# Nanobody mutations at the interface with a bacterial nuclease

The target is a bacterial nuclease: MDGDTFWLNGVKIRIADIDTPEISEPRCDYEYQLGMRATYRLVELLNDGPFELTTIGSRDEDQYGRKLRVVTRGGRSLGDQLVSEGLARTWTGRREPWC

The starting nanobody, numbered sequentially rather than by an antibody scheme: QVQLVESGGGLVQAGGSLRLSCAASGRTFSIDAMAWFRRAPGKEREFVAAIKVGDDGTYYTDSVKGRFTISRDHAKNTVSLQMNSLRPEDTAVYYCAARDPRARYPSELFSWGQGTRVTVSA

A model of the two together, with the target as the first chain:
Amino acid sequence: MDGDTFWLNGVKIRIADIDTPEISEPRCDYEYQLGMRATYRLVELLNDGPFELTTIGSRDEDQYGRKLRVVTRGGRSLGDQLVSEGLARTWTGRREPWC
Amino acid sequence: QVQLVESGGGLVQAGGSLRLSCAASGRTFSIDAMAWFRRAPGKEREFVAAIKVGDDGTYYTDSVKGRFTISRDHAKNTVSLQMNSLRPEDTAVYYCAARDPRARYPSELFSWGQGTRVTVSA
């Protein structure tokens, strides 16, 4: 579980519209500290109230078996909220370096 | 469950030092990092520093680099934050946190202590 993944009812969810910095194998201090901030903020946002999960396109899972979902509240993406706060980037199809 | 107890907070003049401690107990085997966060009056809780359990790698937010040092005492299962050259902007309640990456629910990812207040007077 990190800034773009979480568990819900025994299912691992990948937030499909964003990418967040790595915590497990960070390439620099900036990546780790930003990754920890993003993870903490995601937990806050998820705990603030109910949310909806929607698919993006036709894919249900990635190659690792994680459910690909956009997380919304009142029609607004929580992933976009993290991007607006500087804690994530919009997913472009590949991971971009943080440092 | 992991229980975290902070200590060492207090009142100090700008330029002074404090050392915070956090004792961890309970089911600590799944914890992969321990960290300090802080909440200043009227602000959101923010990351300060972390130490990874596996390799003791340390990480700091930019505003505390060179002034704060996080360390672990493996024998006592404690994490400490040495805070030097304190500024009024460091005034906050400091929380010890433990991260469990195998948590089954978002609310369980971080275990938190009760917090210890640090006040830095001008």
């Amino acid at each position: 579980m990190d800034g773009d993944t979480f568990w819900l009812n025994g299912v691992k969810i990948r937030i499909a519209d964003i990418d967040t910095p790595e915590i497990s194998e960070p390439r620099c201090d900036y990546e780790y500290q930003l990754g920890m901030r993003a993870t903490y903020r995601l937990v806050e946002l998820l705990n603030d109230g109910p949310f909806e999960l929607t698919t993006i396109g036709s894919r249900d899972e990635d190659q690792y078996g994680r459910k690909l979902r956009v997380v919304t509240r009142g029609g607004r993406s929580l992933g976009d909220q993290l991007v607006s706060e500087g804690l994530a980037r919009t997913w472009t199809g590949r991971r971009e370096p943080w440092c | 469950q992991v229980q975290l107890v902070e200590s060492g907070g207090g009142l100090v003049q700008a330029g002074g030092s404090l050392r915070l401690s956090c004792a961890a107990s309970g089911r600590t085997f799944s914890i992969d990092a321990m960290a300090w966060f802080r909440r200043a009056p009227g602000k959101e809780r923010e990351f300060v520093a972390a130490i990874k359990v596996g390799d003791d790698g340390t990480y700091y937010t930019d505003s505390v680099k060179g002034r704060f040092t996080i360390s672990r005492d493996h024998a006592k299962n404690t994490v400490s934050l040495q805070m030097n050259s304190l500024r009024p902007e460091d005034t906050a309640v400091y929380y010890c946190a433990a991260r469990d990456p195998r948590a089954r629910y978002p609310s369980e990812l971080f275990s938190w202590g009760q917090g210890t207040r640090v006040t830095v007077s001008a």

All structures and outcomes are computed, so each comparison reflects a model's prediction and not an experiment.

## CDR3 and CDR1

Round 1 mutates alanine 103 to glycine in the starting design, the first template, and predicted binding is about the same. Ala103 in CDR3 only grazes target Met1 and Trp7, and glycine still brushes Trp7. Binder Tyr105 gains a hydrogen bond to target Asn9, with no evident benefit. The template changes only when a variant comes out ahead, so this mutation is not kept.

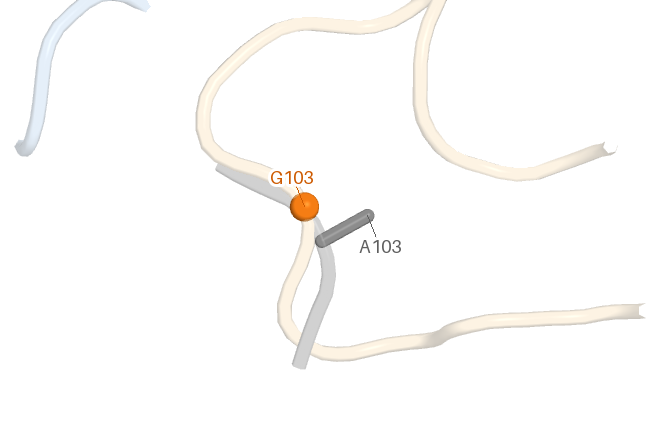
Alanine 103 to glycine, with old in gray and new in orange; target residues, blue in close-ups, are too distant to appear here. Only one of the repeated predictions is pictured each time, with dashes for its possible hydrogen bonds; the text counts only contacts that most of the models share.

Round 2 changes serine 30 to glycine and comes out level with the template. Neither residue makes a lasting contact with the target from this CDR1 position.

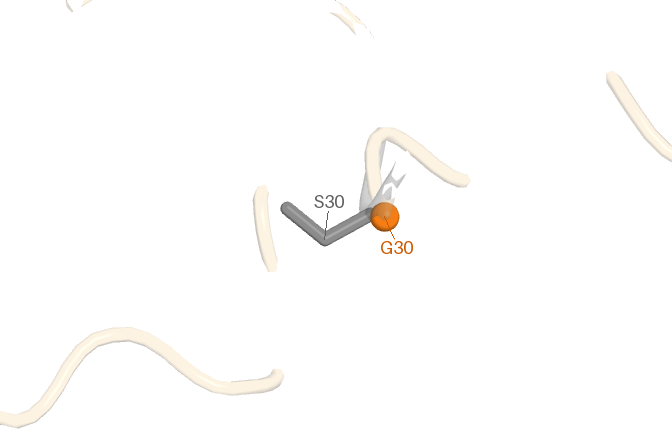
Serine 30 to glycine, with no target residue near enough to draw.

Round 3 combines arginine 99 to glycine, arginine 104 to asparagine and leucine 109 to phenylalanine, and is predicted to bind far worse. In the template's CDR3, Arg99 hydrogen-bonds to the backbone of target Met1 and lies against Ile23 and Met36. Leu109 rests on target Met1, Thr39 and Val43, while Arg104 skims Trp7. The variant cannot be placed reliably. Removing one packed side chain and enlarging another plausibly spoils the fit, but their effects are not separated.

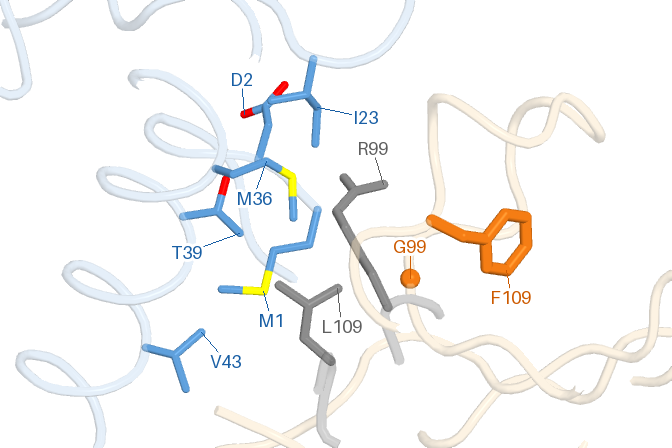
Arginine 99 to glycine and leucine 109 to phenylalanine, with target Met1, Ile23, Met36, Thr39 and Val43.

In round 4, phenylalanine 29 to serine, glycine 54 to serine and alanine 103 to glycine leave the prediction essentially unchanged. Positions 29 in CDR1 and 54 in CDR2 do not engage the target, and position 103 stays in slight contact with target Met1 and Trp7. A salt bridge appears between binder Glu44 and target Arg41 without moving the variant ahead.

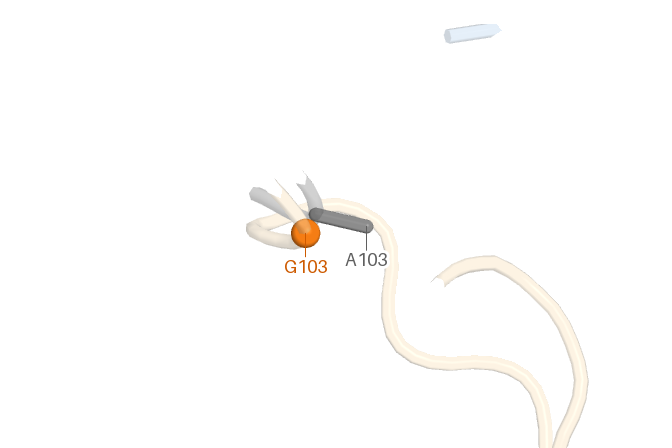
Alanine 103 to glycine, with no target residue in drawing range.

Round 5 pairs alanine 35 to arginine with serine 107 to aspartate, and by the model the variant is far less likely to bind. Ala35 in CDR1 just reaches target Met36, as Ser107 in CDR3 does Asn47. No dependable arrangement emerges for the new complex. A long, charged arginine may fit poorly beside the nonpolar methionine, though the aspartate could also contribute.

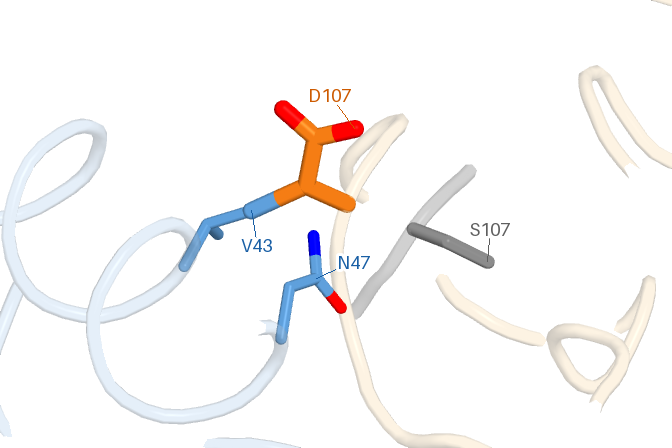
Serine 107 to aspartate, with target Val43 and Asn47.

## Position 59 in CDR2 and position 107 in CDR3

Round 6 makes alanine 35 to arginine together with tyrosine 59 to leucine, and comes out far behind in the prediction. The template's Tyr59 ring lies against target Pro26, Asp29 and Tyr32, whereas the variant's placement is uncertain. Arg35 is shared with round 5, which makes it a suspect, but losing the broad ring may matter too.

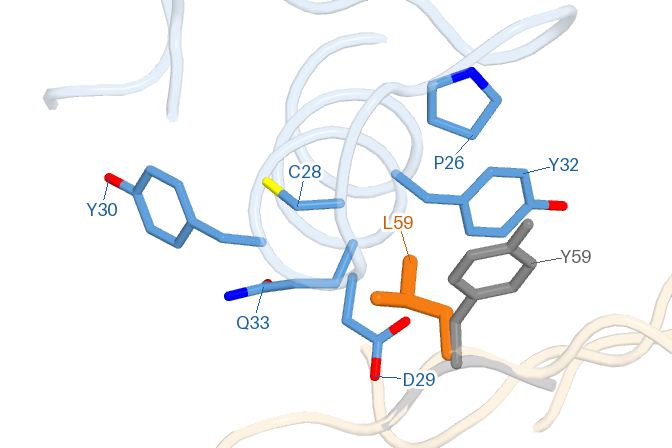
Tyrosine 59 to leucine, overlaid on the template's pose, with target Pro26, Asp29, Tyr32 and Gln33.

Serine 107 to valine, in round 7, is predicted to bind about as well as the template. Valine keeps a glancing contact with target Asn47 and adds one with Val43. The serine hydroxyl therefore seems dispensable.

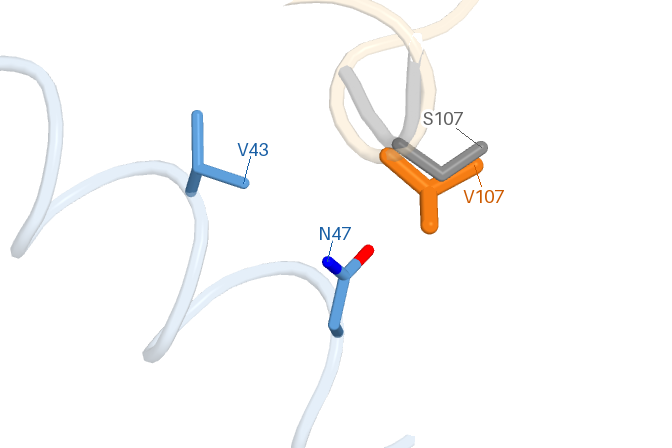
Serine 107 to valine, beside target Val43 and Asn47.

Round 8 introduces tyrosine 59 to serine, arginine 99 to histidine and alanine 103 to glycine, and is predicted to bind worse. The model cannot position the variant with confidence. Because Gly103 alone is neutral, the likelier causes are the loss of the ring against target Pro26 and Tyr32, a shorter reach from position 99 toward target Met1, or both.

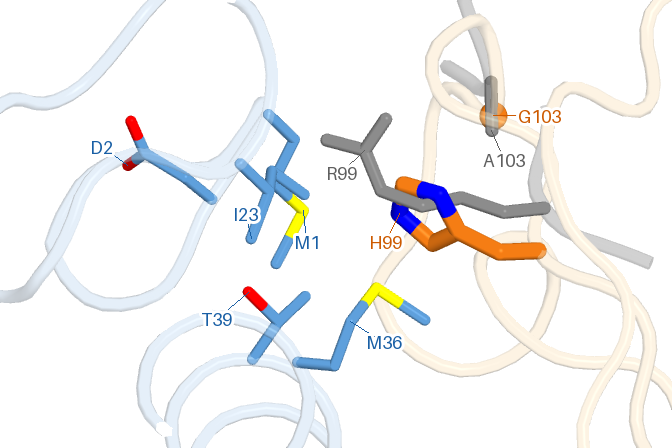
Arginine 99 to histidine and alanine 103 to glycine, with target Met1, Ile23 and Met36.

With tyrosine 59 to glutamine, proline 101 to valine and serine 107 to tyrosine, round 9 falls far behind in the prediction. Of the original residues, only Tyr59 is firmly packed; Pro101 and Ser107 lightly meet target Met1 and Asn47, respectively. The new contacts cannot be read reliably. Position 59 again loses its ring, although a looser CDR3 or a bulky Tyr107 could share the blame.

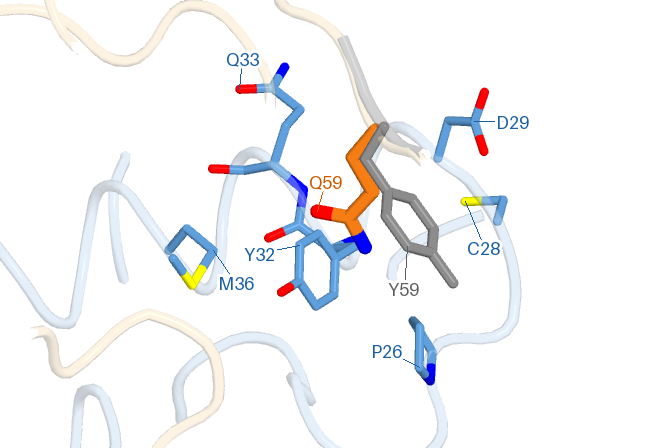
Tyrosine 59 to glutamine, overlaid on the template's pose, with target Pro26, Asp29, Tyr32 and Met36.

Round 10 changes serine 107 to histidine, with no appreciable effect on predicted binding. Like valine, histidine only skims target Val43 and Asn47, consistent with a tolerant position at the rim of the interface.

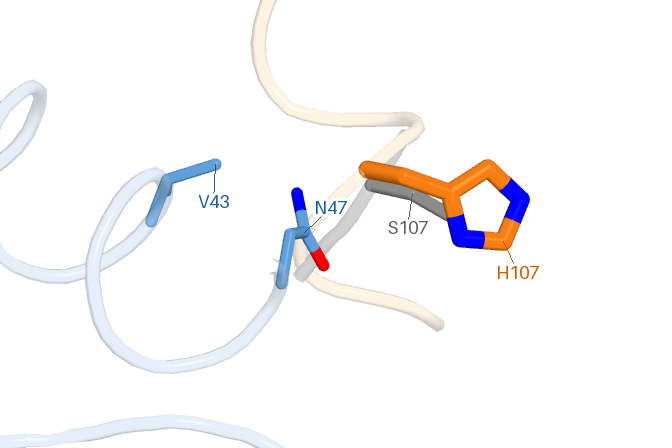
Serine 107 to histidine, near target Val43 and Asn47.

Round 11, tyrosine 59 to phenylalanine, ties with the template in the prediction. Phenylalanine covers the same target residues, Pro26, Asp29 and Tyr32. The hydroxyl appears unnecessary, and the setbacks involving leucine, serine and glutamine suggest that the flat aromatic ring is what counts, although each came with other mutations.

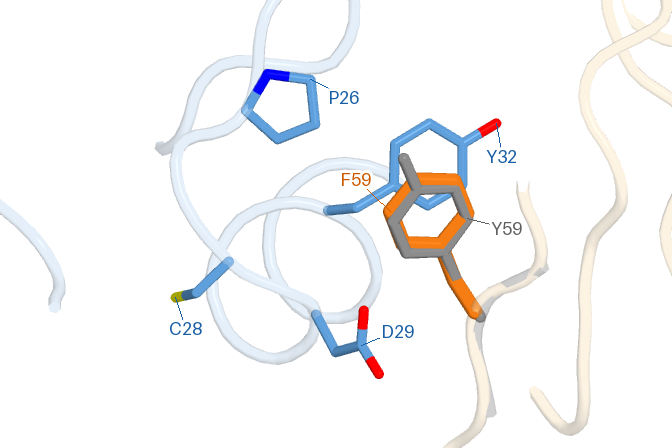
Tyrosine 59 to phenylalanine, with target Pro26, Cys28, Asp29 and Tyr32.

## CDR3 around target Met1 and Val43

Round 12 combines arginine 99 to tyrosine with tyrosine 105 to asparagine and is predicted to bind better, so both mutations enter the template. Tyr99 keeps arginine's hydrogen bond to the target Met1 backbone and its contacts with Ile23 and Met36. Asn105 gives up faint contacts with target Met1 and Trp7, and binder Arg104 now settles against Trp7. An uncharged ring may suit the nonpolar Ile23 and Met36 better than arginine does, but this round cannot apportion the credit.

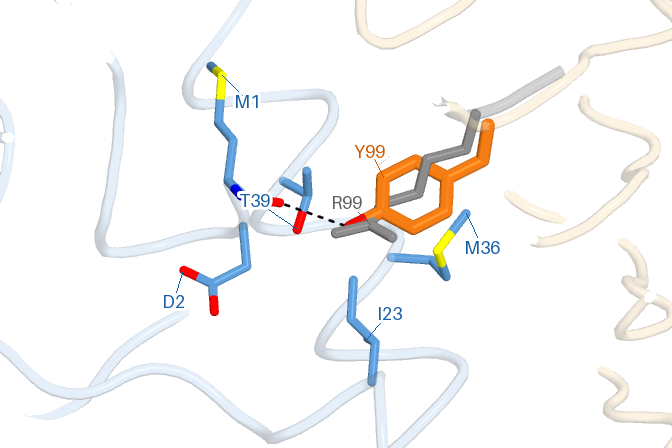
Arginine 99 to tyrosine, with target Met1, Ile23, Met36 and Thr39.

Round 13 applies glycine 54 to serine, tyrosine 99 to arginine and alanine 103 to glycine, and comes out behind the new template. The mutated positions keep their contact patterns. Binder Arg104 loses its packing against target Trp7, while Asn105 gains a hydrogen bond to the target Asn9 backbone. Since Ser54 and Gly103 were tolerated earlier, the result points to a preference for tyrosine at position 99, without isolating it.

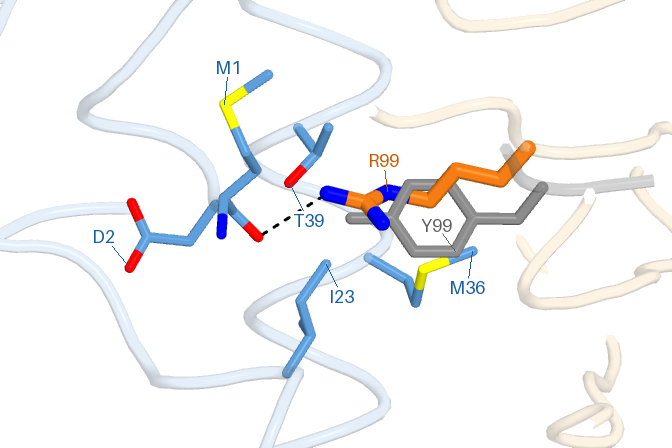
Tyrosine 99 to arginine, with target Met1, Ile23, Met36 and Thr39.

In round 14, glycine 54 to serine, proline 101 to serine and alanine 103 to proline make binding less likely, by the model. Ser54 stays clear of the target, and Ser101 preserves the template's main-chain hydrogen bond with target Met1. Pro103 trades a slight contact with Trp7 for closer packing against Met1, and binder Arg104 again stops resting on Trp7. Moving a rigid proline along CDR3 may favor a less suitable loop shape.

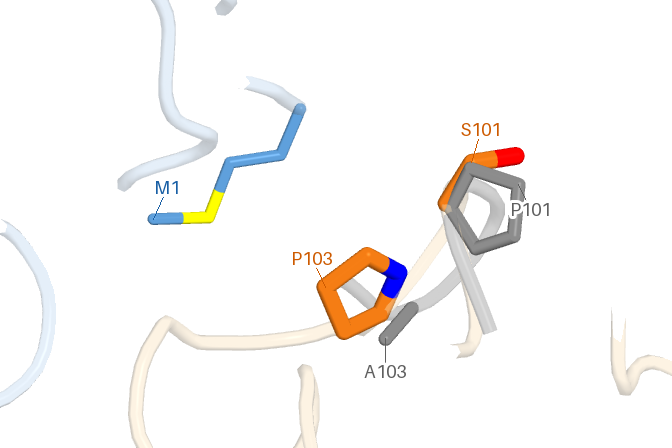
Alanine 103 to proline and proline 101 to serine, with target Met1.

Leucine 109 to methionine, in round 15, comes out ahead in the prediction and is carried forward. Leucine contacts target Met1, Thr39 and Val43, whereas methionine retains only Val43. Elsewhere, binder Lys52 gains a hydrogen bond to the target Ile23 backbone, binder Thr61 gains one to Gln33, and binder Tyr99 meets Thr39. The Pro101 bond to Met1 and the Arg104 packing against Trp7 are lost. The flexible, unbranched methionine may let the whole nanobody seat more favorably.

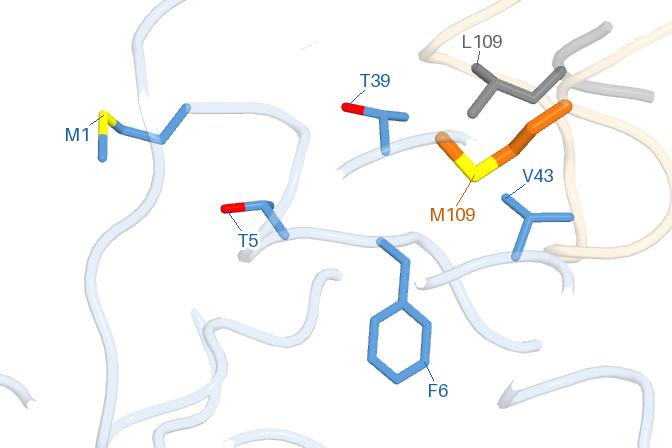
Leucine 109 to methionine, with target Met1, Phe6, Thr39 and Val43.

## The surfaces at target Tyr32 and Val43

Round 16 mutates lysine 52 to tyrosine and is predicted to bind far worse. Lys52 in CDR2 lies along target Tyr32 and hydrogen-bonds to the backbones of Ile23 and Ser24. Tyrosine keeps the Tyr32 and Ile23 contacts but loses the Ser24 bond. Binder Thr61 also loses its bond to target Gln33, although Pro101 gains packing against Met1. Lysine's flexible chain and amino group, which can donate to several carbonyls at once, probably suit this target loop better than a rigid phenol.

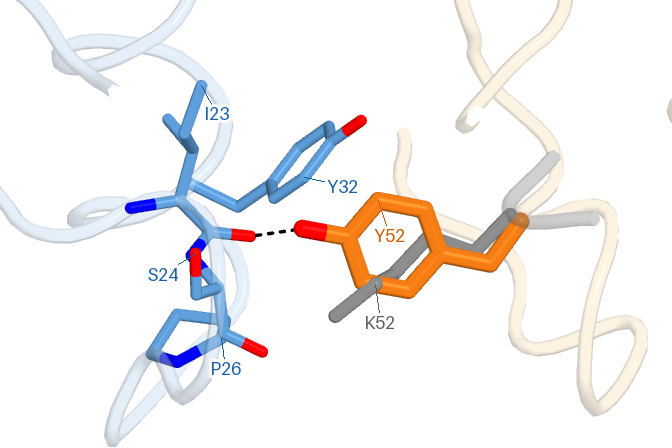
Lysine 52 to tyrosine, with target Ile23, Ser24, Pro26 and Tyr32.

Round 17 brings together alanine 33 to glutamate, glycine 54 to arginine and glutamate 108 to glycine; the variant is more likely to bind, by the model, and becomes the template. Where Ala33 in CDR1 only grazes target Tyr32, Glu33 lies against it and forms a hydrogen bond. Arg54 brushes target Ser24, and position 108 remains out of contact. Binder Pro101 gains packing against target Met1, while Tyr99 loses it against Met36. A carboxylate is a good partner for a tyrosine hydroxyl, making Glu33 a plausible contributor, but none of these mutations is tested alone.

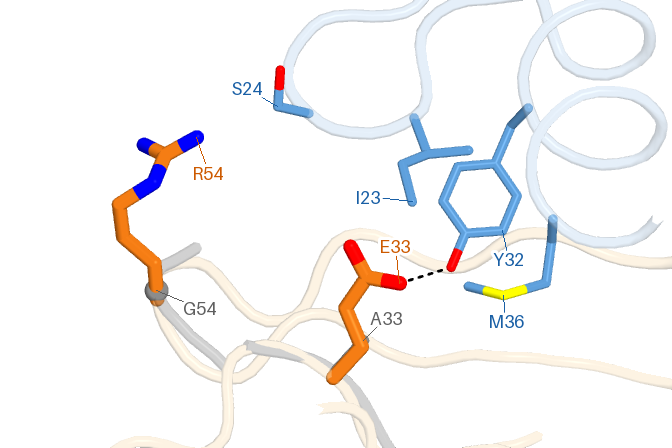
Alanine 33 to glutamate and glycine 54 to arginine, with target Ile23, Ser24, Tyr32 and Met36.

Round 18 changes methionine 109 to leucine and comes out far behind in the prediction, so Met109 stays. Both side chains rest on target Val43. A hydrogen bond between binder Asp62 and target Gln33 disappears, but so does a presumably repulsive approach between binder Glu44 and target Glu44. The contacts do not explain the size of the drop, though its direction agrees with round 15.

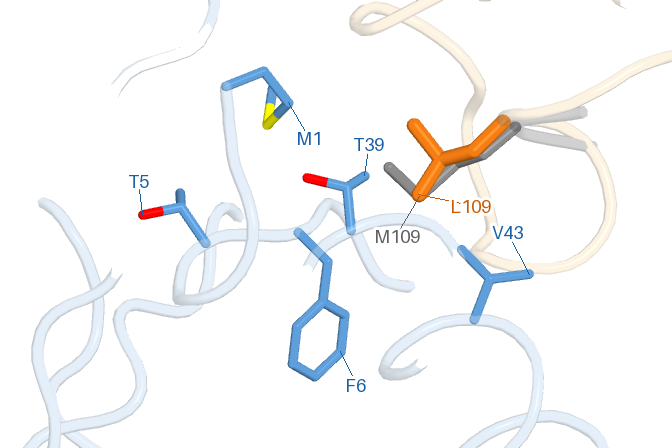
Methionine 109 to leucine, with target Met1, Phe6, Thr39 and Val43.

## The interface as a whole

The best design is the round 17 variant, which is predicted to bind far better than the start. It carries Glu33, Arg54, Tyr99, Asn105, Gly108 and Met109.

Its sequence is: QVQLVESGGGLVQAGGSLRLSCAASGRTFSIDEMAWFRRAPGKEREFVAAIKVRDDGTYYTDSVKGRFTISRDHAKNTVSLQMNSLRPEDTAVYYCAAYDPRARNPSGMFSWGQGTRVTVSA

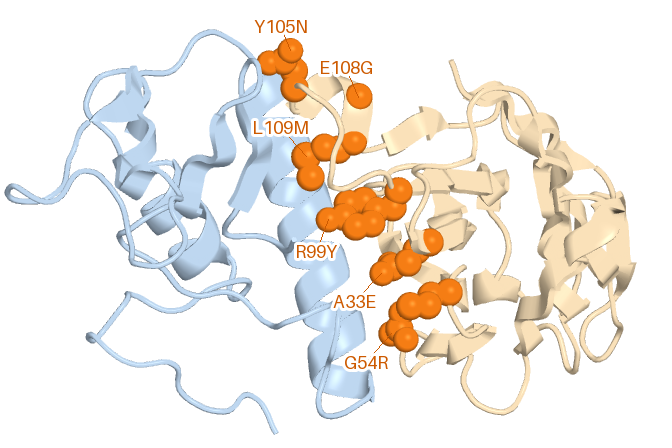
The final complex, with the target pale blue, the binder pale orange and side chains that differ from the start as orange spheres.

The predictions favor a binder that covers the target's helical face with aromatic and nonpolar side chains. Binder Phe37, Phe110 and Trp112, joined by Arg45, gather around target Tyr40, and binder Phe47 spans Tyr32, Gln33 and Met36. Binder Pro106 meets target Phe6 and Leu46, and Lys65 forms a salt bridge with target Asp29. These positions are never mutated, so their importance is inferred from structure alone.

The clearest predicted preferences are methionine over leucine at position 109, beside target Val43, and lysine over tyrosine at 52, facing the backbone of target Ile23 and Ser24. Position 59 accepts tyrosine or phenylalanine. Combined mutations support tyrosine at 99, glutamate at 33 and asparagine at 105, which in the final model contact target Thr39, Tyr32 and Asn9, respectively. Peripheral positions offer latitude, with glycine tolerated at 30 and 103, and valine or histidine at 107.

With less certainty, because the mutations come in groups, the predictions favor avoiding arginine at 35, nonaromatic residues at 59, glycine or histidine at 99, and a shift of the CDR3 proline from 101 to 103.